A minibinder against a gliding motility-associated protein

The target is a gliding motility-associated C-terminal domain-containing protein from Bacteroidota, or possibly one domain of it. The site combines a largely hydrophobic helical stretch near the N terminus with strands and loops that offer aromatic rings, acidic side chains and exposed backbone.

The target sequence is: MKVINYISIFLTLVSFSALAQEIDRSVIGVTGSEGSNGNTIVTSTIGETVIQTLDNAPYFYTQGFQQPVRIQDLIFYDITVEPASCIGQNNGFARIENITGCSGPYTILWSNGKTGSFNGNLGAGEYSVQITSSDNCTSQNYNFTVGTISNAPCILKFYSGITPNADDINDKWVIDNIEAFPENEVNIFNRLGNRIYKATNYNNNNVVWSGQNLSGGNSPSDTYFFVFEASGVIEKGWIELTR

The starting binder has 69 residues, in two helices joined by a loop: SELQRVLNLSKMLRNMLKQDIHELEKYIREEGPDDEAAKANLRFLRAILAATEALMAEIKRDMAEEAAQ

Co-folded model of the target and the binder:
Amino acid sequence: MKVINYISIFLTLVSFSALAQEIDRSVIGVTGSEGSNGNTIVTSTIGETVIQTLDNAPYFYTQGFQQPVRIQDLIFYDITVEPASCIGQNNGFARIENITGCSGPYTILWSNGKTGSFNGNLGAGEYSVQITSSDNCTSQNYNFTVGTISNAPCILKFYSGITPNADDINDKWVIDNIEAFPENEVNIFNRLGNRIYKATNYNNNNVVWSGQNLSGGNSPSDTYFFVFEASGVIEKGWIELTR
Amino acid sequence: SELQRVLNLSKMLRNMLKQDIHELEKYIREEGPDDEAAKANLRFLRAILAATEALMAEIKRDMAEEAAQ
């Protein structure tokens, strides 16, 4: 009962998509005359499908129905794309789900060389993905952009205190967004101006200050001073060590 | 099932619309930031995409109701 209604709505959406594609070609066609992408060729094929409904309005979604291309020879899937938090962070991702059509299992290949349904640790940029079934059906290449939630470069945040008392709370000095500045140098000084810590490539993990001095012993509770350097940026500030 | 077939075709249309939107967004960003006709078509494509996703949600709801019987 409702299936006929759904088919009618679907065909209407295909017709609107065909109109939108014709508008795009008139706007863009001067710049991409011969298959500057596959869209021109695919659009002509879709127009042939619409000929069964309208005599001369081609569109490529409906072309798949006109050719002797069976539904079992197509791959269907869901894709989710999530942006990175800021420019320089690599915490964006893309995910493929609910793959059907053709014969599984499926091979998923991303433009950055990763495989499988999840592609994480993505920075802002252009990517693509293609799915191949075990019986050699291949999806069209799906192009997408990983953007950023913030259009600004990632801002370093230097926390002003540590409490290295082994309670896993503020036991180490954290620099937010340090991942965007992997080549860096940190120097920490006491009140007398003596350097008590130096590290390159500070990362909040295995290269991190937990209140130790250069001898490996514990620095006492006091105010310390840091100098951070990366990519010609110098930041200075204070760290309160409380025991 | 017929509902699954319409859903699969609707997924294909949604993915193709997303590709068209992606390419038009790229064109506007890189070559035609002042092209008002392109921006108007982008709004049209986004409306078609939203309608396609609404159709898919209705089909999924009906498929879930049939499975519960």

All structures and outcomes here are computed, with no experimental confirmation. Each candidate makes one mutation in the best design so far, which at the outset is the starting binder.

Under Q19N, predicted binding to the target is impaired, and the mutation is dropped. Gln19, on the binder's first helix, lies against target Tyr142 and Asn143 and hydrogen bonds to the Asn143 backbone. Asparagine keeps that bond and adds another to the same residue, but loses the packing. With some contacts also shifting elsewhere, the likely reading is that glutamine's extra methylene is worth more than the added bond.

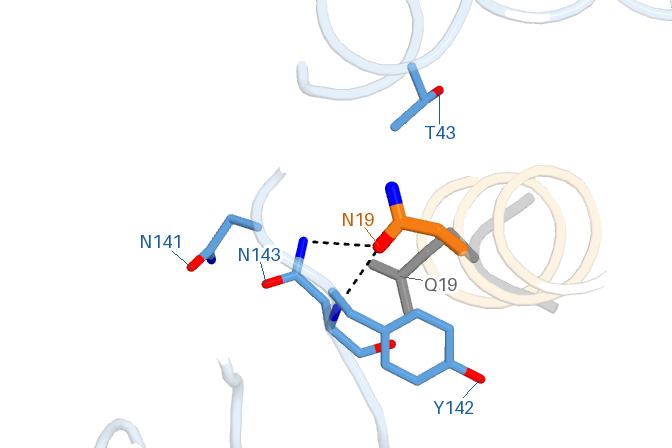
Q19N is shown near target Tyr142 and Asn143, with the old side chain gray, the new one orange and target residues blue. Each close-up shows one of several predicted models, with close polar atoms joined by dashes; some don't hold up in repeat predictions, and the text doesn't count them.

Computed against the best design so far, E2D is flat for binding and is not kept. At the start of the binder's first helix, either acid touches target Val3, so the shorter side chain seems to be enough.

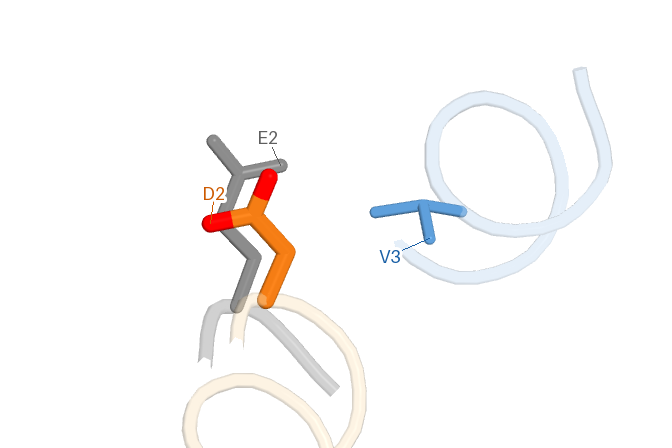
E2D is shown beside target Val3.

Once N41R is introduced, the binder is predicted to be neither tighter nor weaker, and Asn41 stays. From the second helix, this asparagine hydrogen bonds to target Asp24 and the backbone of Ala20 while resting on Ile23. Arginine keeps the backbone bond and leans on Ala20, but gives up the other two contacts. Despite its charge, it forms no salt bridge with Asp24.

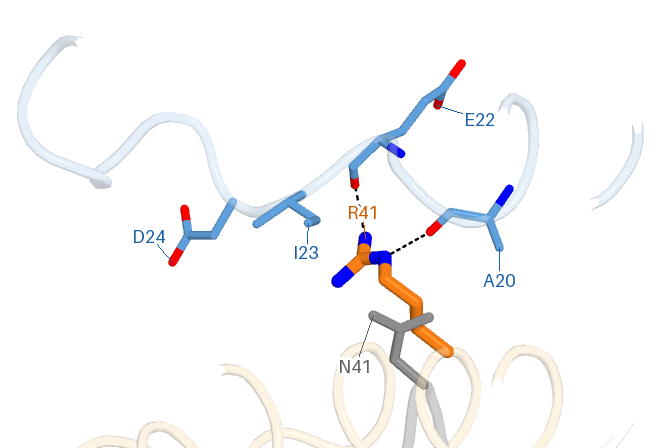
N41R is shown with target Ala20, Ile23 and Asp24.

Engineered into the best design so far, R14E greatly loosens predicted binding and is discarded. Arg14, on the binder's first helix, lies along target Asp78, forms a salt bridge with it and hydrogen bonds to the backbone of Tyr77. The mutant cannot be placed reliably on the target, so its contacts are unknown. Presumably glutamate replaces attraction to Asp78 with repulsion, and its side chain cannot donate a hydrogen bond as arginine's does.

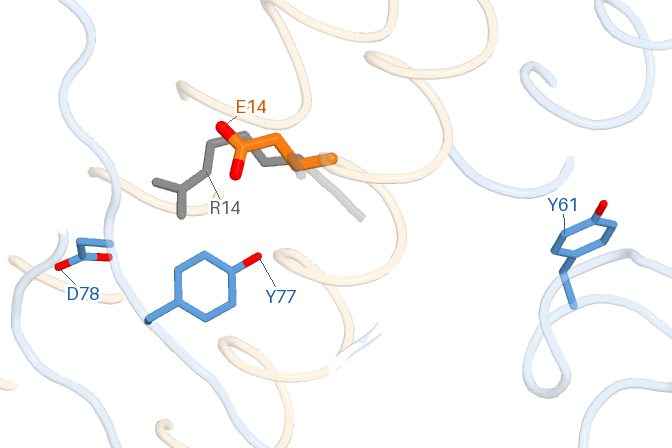
The R14E site is shown with target Tyr77 and Asp78.

The L24N candidate is modelled as neither stronger nor weaker than the best design so far, and is set aside. Leu24 of the binder's first helix rests against target Asp24, and asparagine hydrogen bonds to it instead. An amide is a natural partner for a carboxylate, but both must shed water to meet, which may explain the even trade.

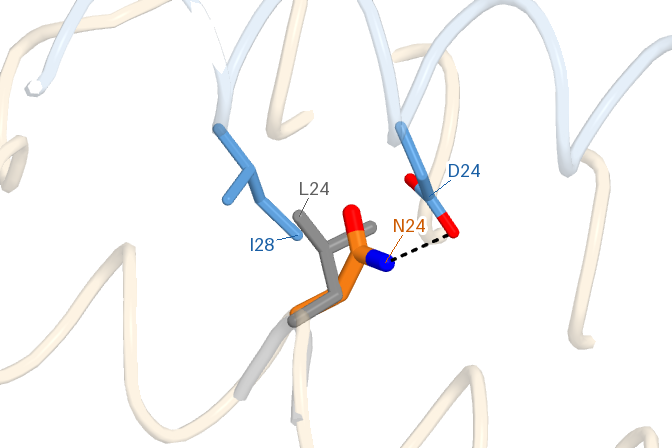
L24N is shown near target Asp24 and Ile28.

Computationally, the binder carrying F44Y binds comparably to the best design so far, so Phe44 remains. This second-helix ring sits among target Phe16, Leu19 and Ala20. Tyrosine hydrogen bonds to the Phe16 backbone but packs only against Ala20, and the salt bridge from binder Arg29 to target Glu126 disappears. The new bond may roughly offset the losses.

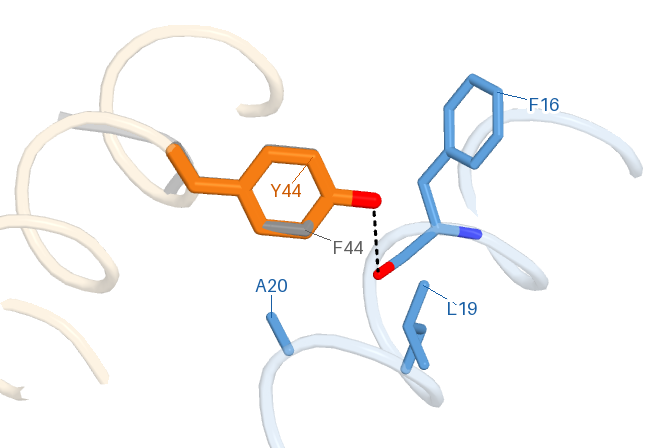
F44Y is shown with target Phe16, Leu19 and Ala20.

Predicted binding under N41Y is impaired, and the mutation is not taken up. The binder's tyrosine keeps asparagine's bond to the target Ala20 backbone, adds one to the Gln21 backbone and covers Ala20, Ile23 and Asp24. The hydrogen bond to Asp24 goes, as does the contact of binder Phe44 with target Leu19. Arginine loses both without a penalty, however, so these losses alone do not explain the result. The rigid ring may simply be harder to accommodate.

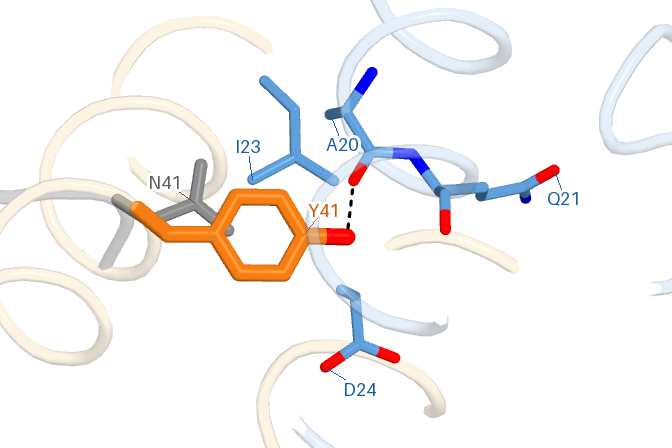
N41Y is shown with target Ala20, Gln21, Ile23 and Asp24.

For M12R, the computed outcome is strongly negative for binding, and methionine stays. Met12, on the binder's first helix, nestles against target Leu74 and Phe76. The mutant gives no trustworthy arrangement of the complex to inspect, but the probable cost is that of pushing a charged group against a hydrophobic patch.

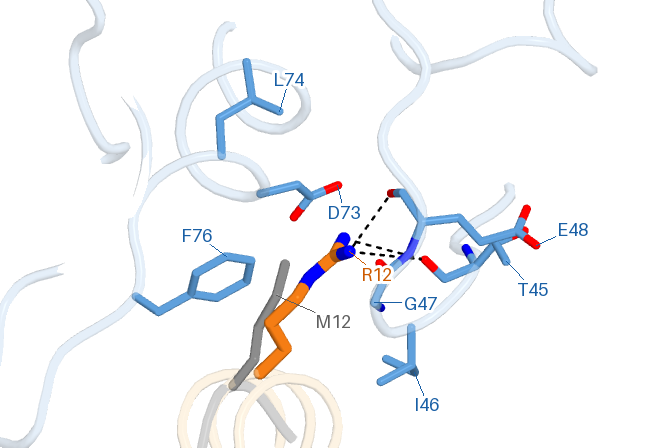
The M12R site is shown with target Ile46, Leu74 and Phe76.

Once A37L is introduced, the design becomes a tighter binder in the prediction and takes over as the best so far. Ala37, on the binder's second helix, only grazes target Val27, whereas leucine reaches both Ile23 and Val27. Covering these hydrophobic side chains, a helical turn apart, plausibly accounts for the gain. A few new first-helix contacts, including binder Ser10 with target Phe10, may contribute.

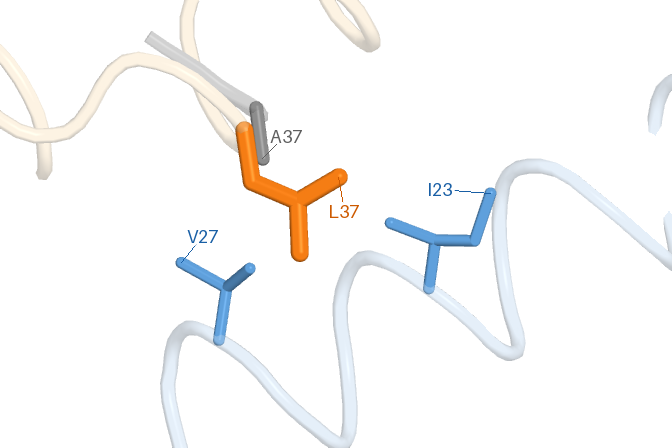
A37L is shown with target Ile23 and Val27.

Engineered into the design carrying Leu37, H22Q tightens predicted binding and is carried forward too. His22, on the binder's first helix, hydrogen bonds to target Glu126 and Thr145 and lies across Asn143 to Thr145. Glutamine makes fewer contacts, resting on Phe144 and bonding to the Thr145 backbone, while binder Lys26 picks up a salt bridge with target Glu126. The flexible amide may suit the strand's backbone better while leaving the acid to the lysine.

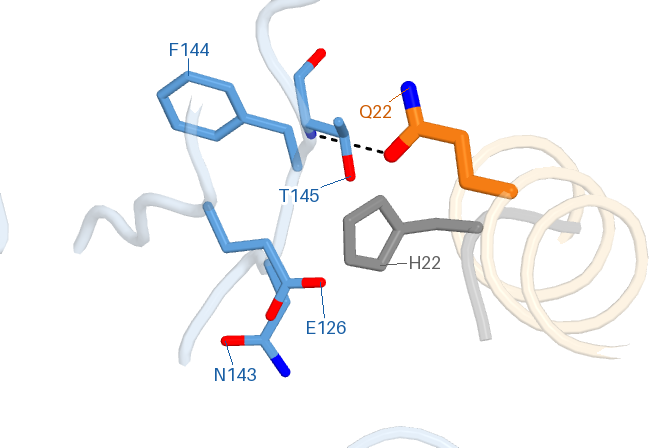
H22Q is shown with target Glu126, Asn143, Phe144 and Thr145.

The D20Q candidate, built on that double mutant, is predicted to be neither stronger nor weaker and is left behind. Asp20 of the binder's first helix hydrogen bonds to target Gln21 and Asn39 but sits near the like charge of Asp24. Glutamine bonds instead to target Asp24 and the Ala20 backbone. Relief of the repulsion seems to be balanced by loss of the old partners and of some packing by binder Met16.

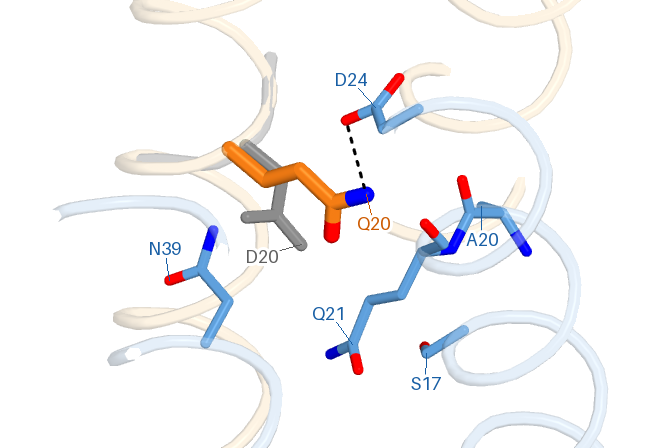
D20Q is shown with target Ala20, Gln21, Asp24 and Asn39.

Computationally, the binder carrying D20Y binds less well than the best design so far, so Asp20 remains. Tyrosine lies against target Gln21, Asp24 and Thr43 and hydrogen bonds to Asp24. Like glutamine, it removes the charge and the old bonds, so the difference may lie in its bulk. Packing does shift along the helix, with binder Leu9 leaving target Thr49 and binder Met12 leaving target Ile46, although other contacts form.

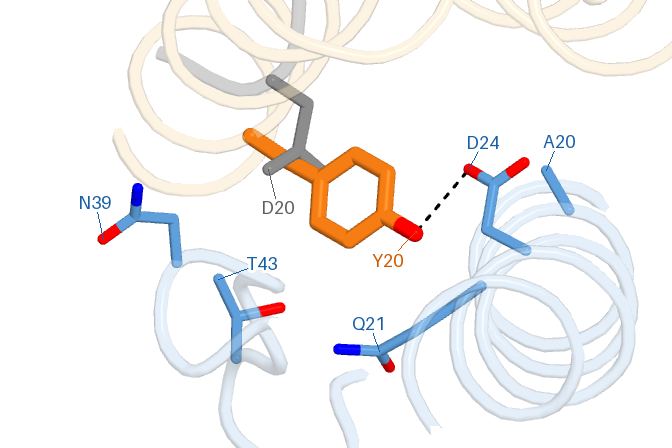
D20Y is shown with target Gln21, Asp24 and Thr43.

Under L24I, predicted binding is preserved, and the best design so far is unchanged. By now binder Leu24 only brushes target Asp24, and isoleucine does the same. With so little contact, the position of the branch probably matters little.

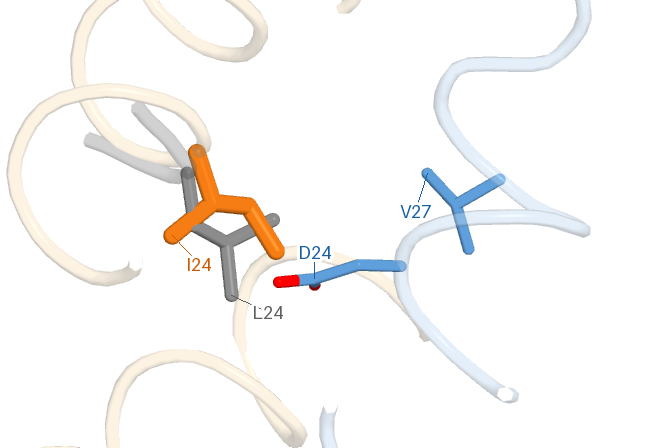
L24I is shown near target Asp24 and Val27.

Computed against the best design so far, D35N is positive for binding and joins A37L and H22Q. The residue is in the binder's loop and scarcely reaches target Val27 in either form, so its own contacts do not explain the gain. Elsewhere, binder Arg14 regains its packing against target Asp78, and binder Asp20 no longer crowds target Asp24. Removing a negative charge might help indirectly, through the loop's shape or the way the binder seats.

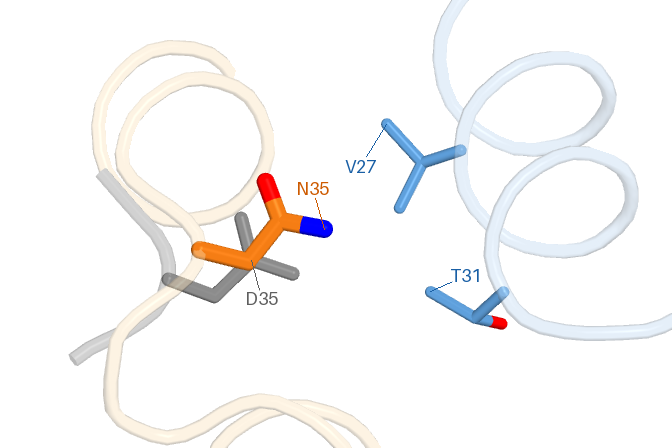
D35N is shown near target Val27 and Thr31.

Once L13V is introduced into this triple mutant, it becomes a weaker binder in the prediction, and leucine is retained. The binder's Leu13, on the first helix, spans Phe10, Leu13 and Val14 of the target, while valine reaches only Phe10. The shorter side chain probably leaves this surface underpacked, and its beta branching is also less suited to a helix.

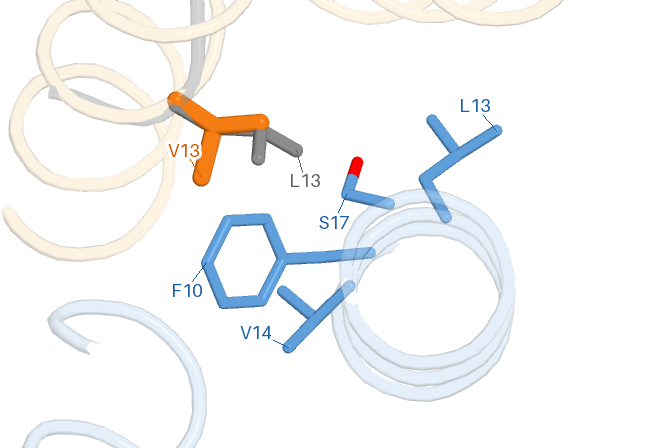
L13V is shown with target Phe10, Leu13 and Val14.

The best design overall carries H22Q, D35N and A37L. It is predicted to bind far better than the starting binder, and its interface is modelled with confidence.

Its sequence is: SELQRVLNLSKMLRNMLKQDIQELEKYIREEGPDNELAKANLRFLRAILAATEALMAEIKRDMAEEAAQ

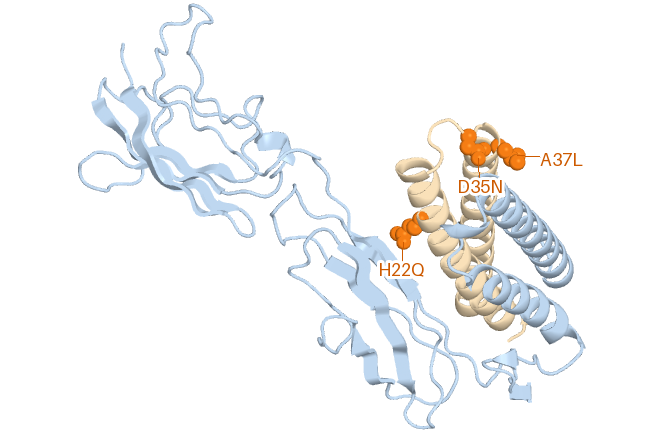
The whole final complex is shown with the target pale blue, the binder pale orange and the side chains changed by H22Q, D35N and A37L as orange spheres.

Along the target's N-terminal helical stretch, the predictions favor hydrophobic side chains with enough reach: leucine at binder position 13 for target Phe10, Leu13 and Val14, and leucine at 37 for target Ile23 and Val27. Binder Phe44, Ile48 and Leu55 cover more of that surface, though of these only position 44 is varied, and it tolerates tyrosine. Against the strands and loops, the favored binder residues are Met12 for target Leu74 and Phe76, Arg14 for target Asp78, and glutamines at 19 and 22 that both pack and bond to the target backbone. In the binder's loop, asparagine is preferred to aspartate at 35.

The predictions argue most strongly against arginine at binder position 12 and a reversed charge at 14, and also against shortening 13 or 19 and placing tyrosine at 20 or 41. Positions 2 and 24 are indifferent to the mutations tried. A new hydrogen bond is not enough by itself to improve predicted binding, particularly when it comes at the cost of packing.